# Shaping an antibody interface against EmrR

The target is EmrR, a DNA-binding transcriptional regulator of the MarR/EmrR family: MKLNHDCVRACMLYLEENLDMKSRINLVGVHLKGYSDDDVLYSFIKLSEAGFINGKPQPAGNNPAYVFMTTSITYEGHKFIDSVRDDKVWSATKKISSKVKSISIEMLTTIATNVLTKMLLG

The starting antibody Fv is: VH: EVKLEESGAELVRPGASVTLSCAASGYTFTDASIHWVKQPPVGGLEWIGTLQPQDGKPAYNQNFKGRATLTADKSSSTAYMELRSLTSEDSAVYYCTRHRSFDIYAPSTNYLDYWGQGTSVTVSS VL: DIQMTQSPSSLSASLGGKVTITCQSSQDIFNHLGWYQHKPGKGPRLLIHYAYRLRPDIPSRFSGSGSGRDYSFSISNLEPEDTATYYCLQYLILPLTFGAGTKLELK

Numbering runs sequentially along each chain. The heavy chain meets the target's helical face from Ala10 to Asn18 and its stretch from His31 to Asp38. The light chain covers the target's Asp20–Asn26 loop, along with Val67 and Met69. All structures and effects on binding here come from computation, not experiment.

## Heavy-chain CDR3 and its surroundings

Problem: What do heavy-chain F102W, Y105K and S108G do to the starting design?

Solution: They are predicted to stabilize the complex and are carried forward. Heavy-chain Trp102 keeps the backbone hydrogen bonds to target His31 and Lys33, reaches Leu13, and donates a hydrogen bond to Glu17, which a phenylalanine ring cannot. The new glycine's backbone also bonds to Glu17. These gains apparently outweigh lost contacts, including the old tyrosine's with target Asp87.

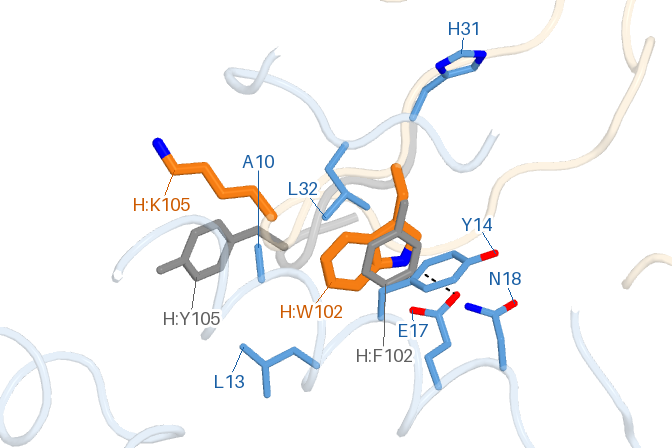
Heavy-chain F102W and Y105K, with old side chains gray, new ones orange, and target residues including Leu13 and Glu17 blue. Throughout, dashed lines are the polar contacts of just the one model drawn; a bond that most other predictions lack is treated as absent in the text.

Problem: How does this design respond to heavy-chain D31E and H99Y with light-chain I93Q?

Solution: The mutant is less likely to bind, by the model. Glutamate preserves the salt bridge to target Lys33, tyrosine adds a hydrogen bond to Gly29, and glutamine stays peripheral. The contacts do not explain the decline.

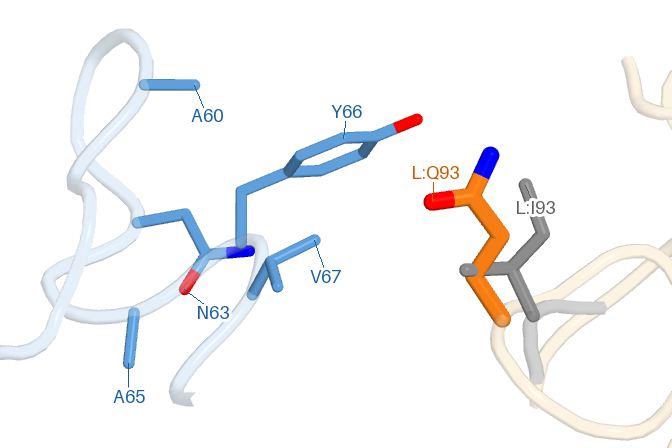
Light-chain I93Q with target Ala60, Asn63 and Val67.

Problem: What about heavy-chain H99R, S101Y and W102Y?

Solution: They are predicted to destabilize the complex. Arginine gains hydrogen bonds to target Gly29 and His31, but replacing the tryptophan gives up Leu13 packing, and both hydrogen bonds to Glu17 disappear. Tyrosine probably cannot reproduce the indole's geometry.

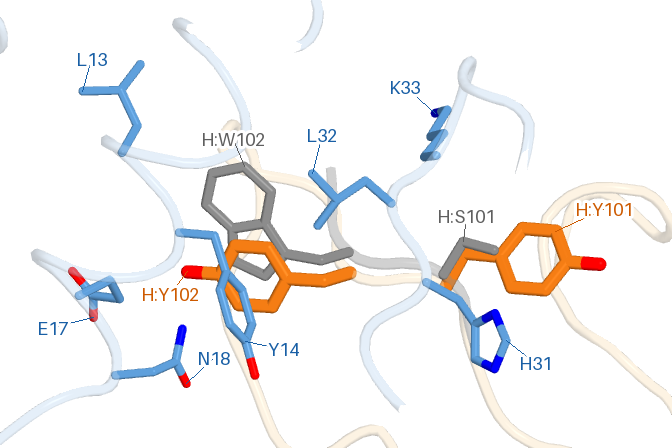
Heavy-chain W102Y and S101Y with target Leu13, Glu17 and His31.

Problem: What follows from heavy-chain D31Q and I104L with light-chain Y52E?

Solution: By the model, binding becomes less likely. Neutral glutamine cannot keep the salt bridge to target Lys33, leucine retains Leu13 but loses Ala10, and glutamate drops the tyrosine's hydrogen bond to Asp20. Any of these could contribute.

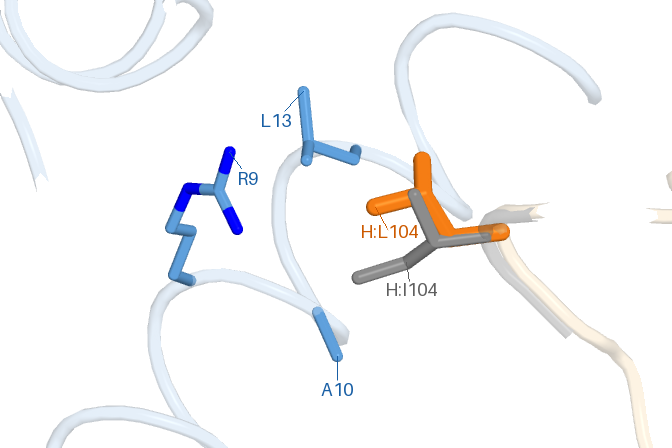
Heavy-chain I104L with target Arg9, Ala10 and Leu13.

## The light chain and the target's loops

Problem: How do heavy-chain P107Y and Y111L fare with light-chain F30D?

Solution: They are predicted to destabilize the complex greatly. Aspartate trades the phenylalanine's packing against target Arg24 for a salt bridge, perhaps a poor exchange because charged groups must shed water to pair. The heavy-chain mutations, which add packing against target Glu17 and remove a faint Gly29 contact, may also matter.

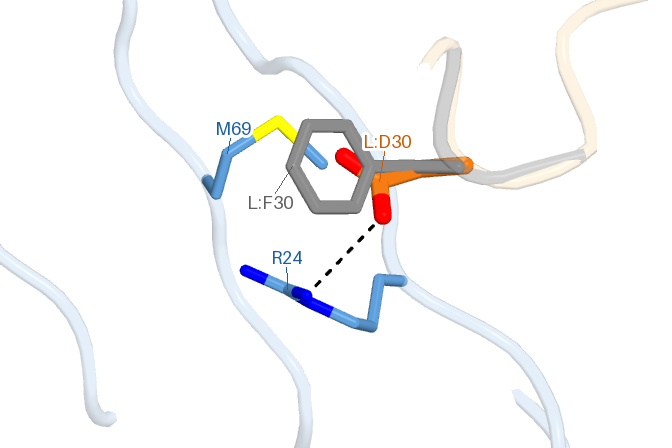
Light-chain F30D with target Arg24 and Met69.

Problem: What happens with heavy-chain S101N and light-chain I93A?

Solution: The model makes this mutant less likely to bind. Serine nestles against target His31, Leu32 and Lys33, whereas the larger asparagine loses Leu32, suggesting a poorer fit. Alanine removes the isoleucine's marginal contacts.

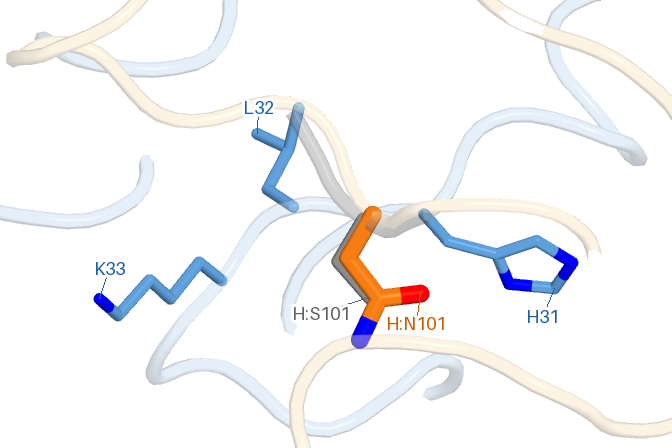
Heavy-chain S101N with target His31, Leu32 and Lys33.

Problem: What if the light chain takes F30M, Y50L and L92I?

Solution: This is predicted to destabilize the complex severely. Methionine keeps the phenylalanine's partners, and isoleucine shifts packing from target Asn26 to Met69. The clearest loss is light-chain Tyr50, which lies against target Ser23 and bonds to the Arg24 backbone. Leucine, shorter and without a hydroxyl, does neither.

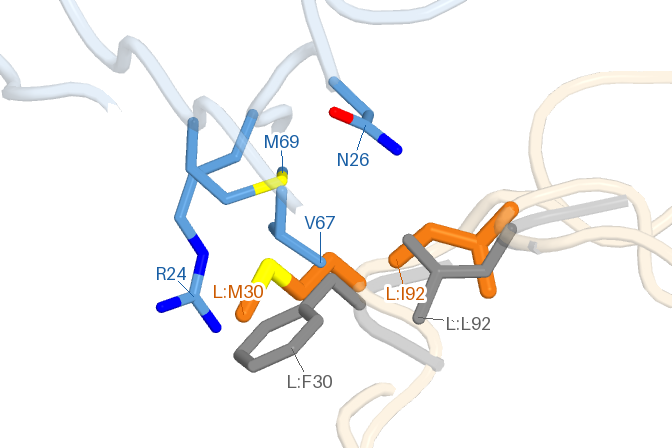
Light-chain F30M and L92I with target Arg24, Asn26 and Met69.

Problem: And heavy-chain S101V with light-chain Y50I and Y52R?

Solution: Binding is far less likely, by the model. The light-chain Tyr50 contacts vanish again, and valine loses target Leu32. Arginine gives up a hydrogen bond to target Asp20 and brings a positive charge near Lys22, probably causing repulsion.

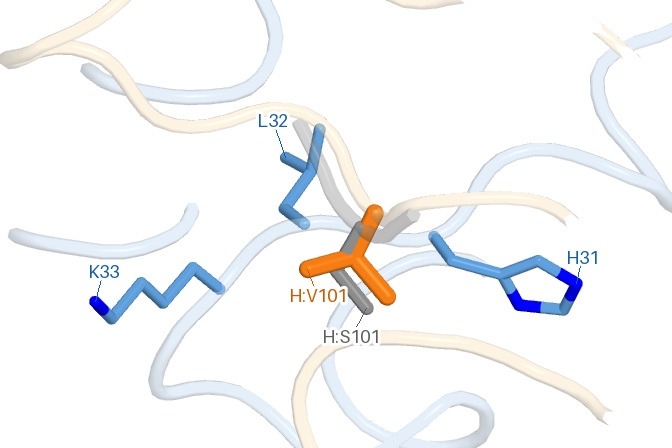
Heavy-chain S101V with target His31, Leu32 and Lys33.

## Heavy-chain CDR2

Problem: What do heavy-chain Q52R and D55Y do?

Solution: The pair is predicted to stabilize the complex and joins the best design so far. Where glutamine offers target Asp37 a hydrogen bond, arginine forms a salt bridge and also rests against His31. Tyrosine replaces an unengaged aspartate and covers target Tyr35 and Ser36. Both newcomers bond to the Tyr35 backbone, so either could be responsible.

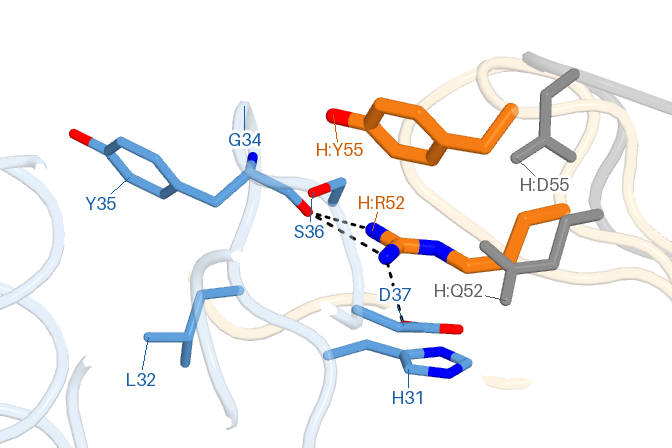
Heavy-chain Q52R and D55Y with target His31, Tyr35, Ser36 and Asp37.

## Both CDR3 loops and their neighbours

Problem: How does the updated design take heavy-chain S101F with light-chain L92F and L94E?

Solution: It becomes less likely to bind, by the model. Light-chain Phe92 adds target Met69, while the glutamate finds no partner. Heavy-chain Phe101 keeps the serine's contacts, but heavy-chain Arg52 and Tyr55 each lose an interaction, possibly through crowding.

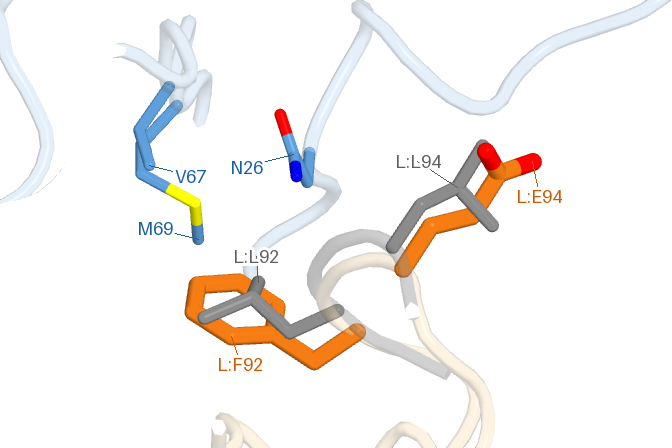
Light-chain L92F and L94E with target Asn26, Val67 and Met69.

Problem: What comes of heavy-chain S101H with light-chain R53N?

Solution: These mutations are predicted to destabilize the complex greatly. Histidine keeps the serine's partners, but the short, neutral asparagine loses the arginine's salt bridge to target Asp20 and its bond to the Asn18 backbone.

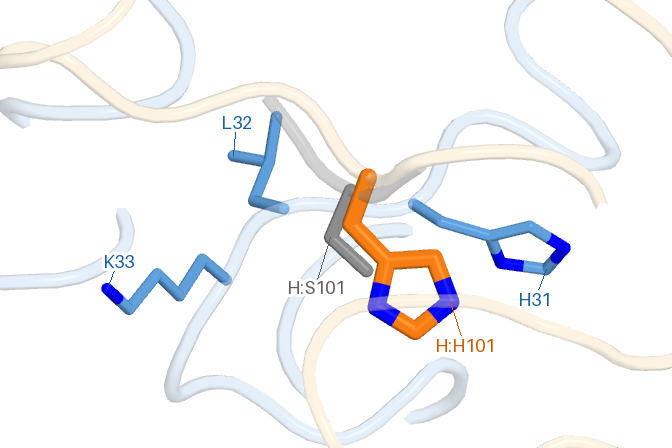
Heavy-chain S101H with target His31, Leu32 and Lys33.

Problem: What about heavy-chain S101L and W102F with light-chain L92M?

Solution: By the model, this mutant is far less likely to bind. Phenylalanine lacks the indole NH, and both hydrogen bonds to target Glu17 go again. Leucine also loses target Leu32, and methionine loses Val67.

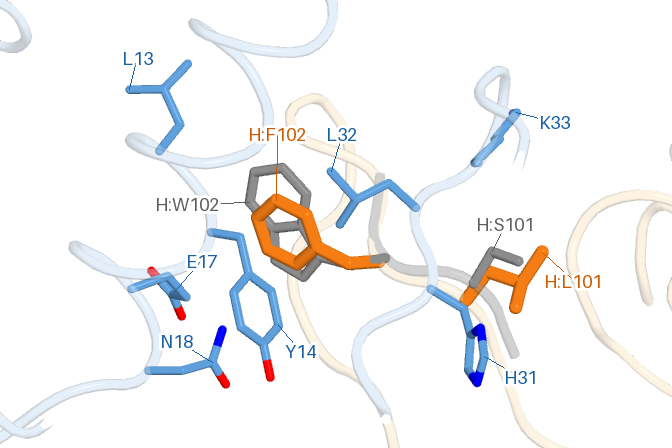
Heavy-chain W102F and S101L with target Tyr14, Glu17 and Leu32.

Problem: What if heavy-chain S101H is paired with light-chain I93R?

Solution: This is predicted to destabilize the complex. Arginine leaves the isoleucine's partners, target Ala60 and Asn63, and bonds to Tyr66. The penalty is smaller than when S101H accompanies light-chain R53N, which hints that light-chain Arg53 matters.

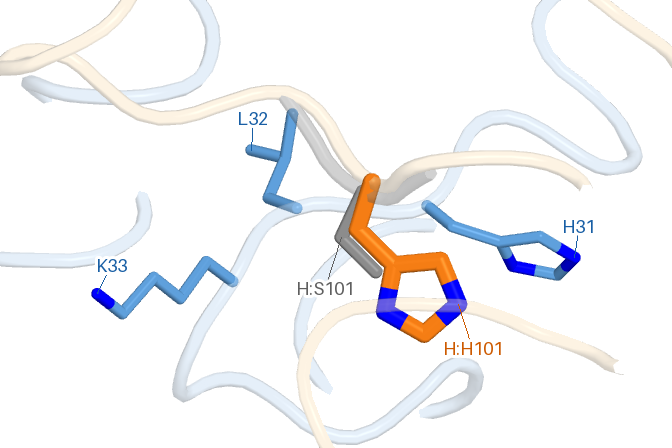
Heavy-chain S101H beside target His31, Leu32 and Lys33.

Problem: How does heavy-chain S101Y fare with light-chain I93V?

Solution: The model finds binding far less likely. The shorter valine no longer reaches target Ala60 and Asn63, while tyrosine keeps the serine's partners. The contacts hardly explain so large a drop.

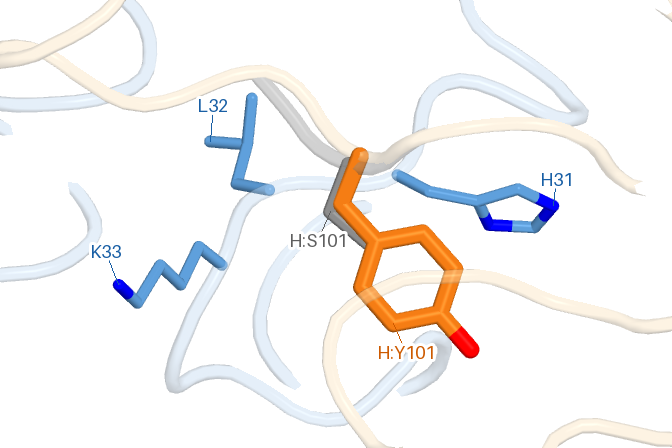
Heavy-chain S101Y with target His31, Leu32 and Lys33.

Problem: What follows from heavy-chain D31V and P107N with light-chain Y52F?

Solution: They are predicted to destabilize the complex severely. Valine forfeits the salt bridge to target Lys33, and phenylalanine lacks the hydroxyl that bonds to Asp20. Heavy-chain Gly108 also releases target Glu17, perhaps because removing the adjacent proline loosens the loop.

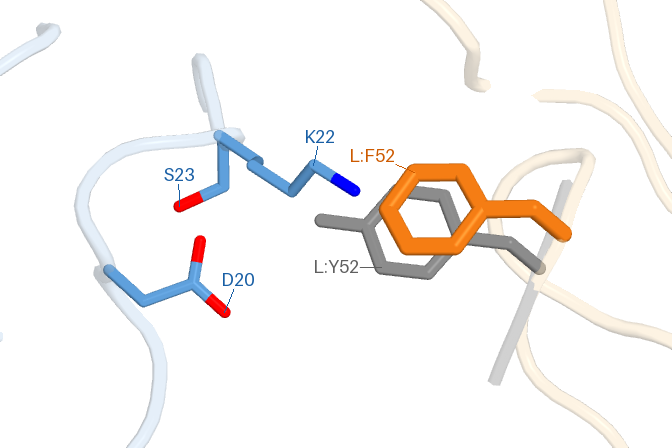
Light-chain Y52F with target Asp20, Lys22 and Ser23.

Problem: What happens with heavy-chain H99I and N110Q plus light-chain L92F?

Solution: The mutant is more likely to bind, by the model, and all three mutations are kept. Isoleucine gives up target His31, and glutamine only grazes Tyr14. Phenylalanine keeps target Asn26 and Val67 and extends to Met69, a plausible hydrophobic gain. However, L92F also appears in an earlier unfavorable mutant, so its own contribution is uncertain.

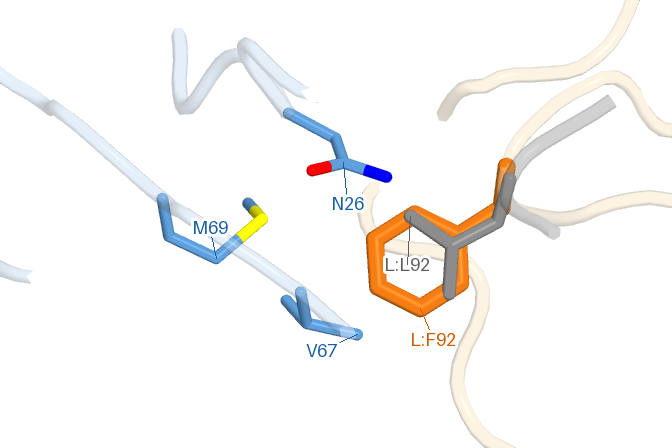
Light-chain L92F with target Asn26, Val67 and Met69.

## The whole interface

The overall best design carries heavy-chain Q52R, D55Y, H99I, F102W, Y105K, S108G and N110Q, plus light-chain L92F. By the model, it is far more likely to bind than the starting design.

Its sequence is: VH: EVKLEESGAELVRPGASVTLSCAASGYTFTDASIHWVKQPPVGGLEWIGTLRPQYGKPAYNQNFKGRATLTADKSSSTAYMELRSLTSEDSAVYYCTRIRSWDIKAPGTQYLDYWGQGTSVTVSS VL: DIQMTQSPSSLSASLGGKVTITCQSSQDIFNHLGWYQHKPGKGPRLLIHYAYRLRPDIPSRFSGSGSGRDYSFSISNLEPEDTATYYCLQYFILPLTFGAGTKLELK

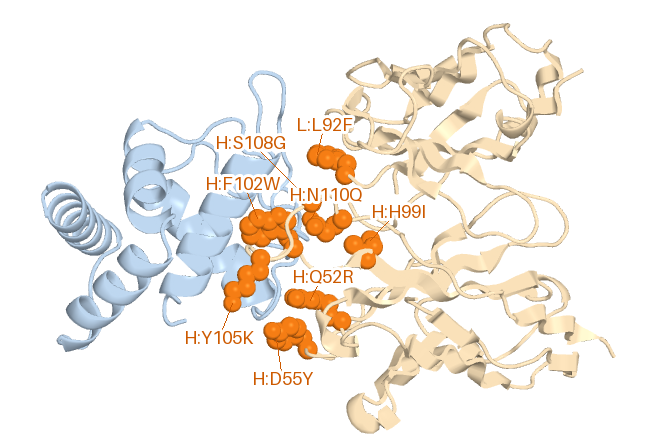
The final complex, with the target pale blue, the binder pale orange and the mutated side chains as orange spheres.

What does EmrR want from a binder? Since the mutations come in groups, each preference is an inference. On the heavy chain, the predictions favor Trp102, a large ring with a hydrogen-bond donor, against target Leu13, Tyr14 and Glu17, with the binder's hydrophobic Ile104 alongside. They favor complementary charges, heavy-chain Asp31 for target Lys33 and heavy-chain Arg52 for target Asp37, with heavy-chain Tyr55 covering the loop between.

On the light chain, they favor aromatic Phe30 and Phe92 around target Met69, and Tyr50 against target Ser23 and Arg24. Light-chain Tyr52 and positive Arg53 are best retained near target Asp20.

The predictions argue against enlarging heavy-chain Ser101, removing these salt bridges, or replacing the contacting aromatics, even when new contacts appear elsewhere.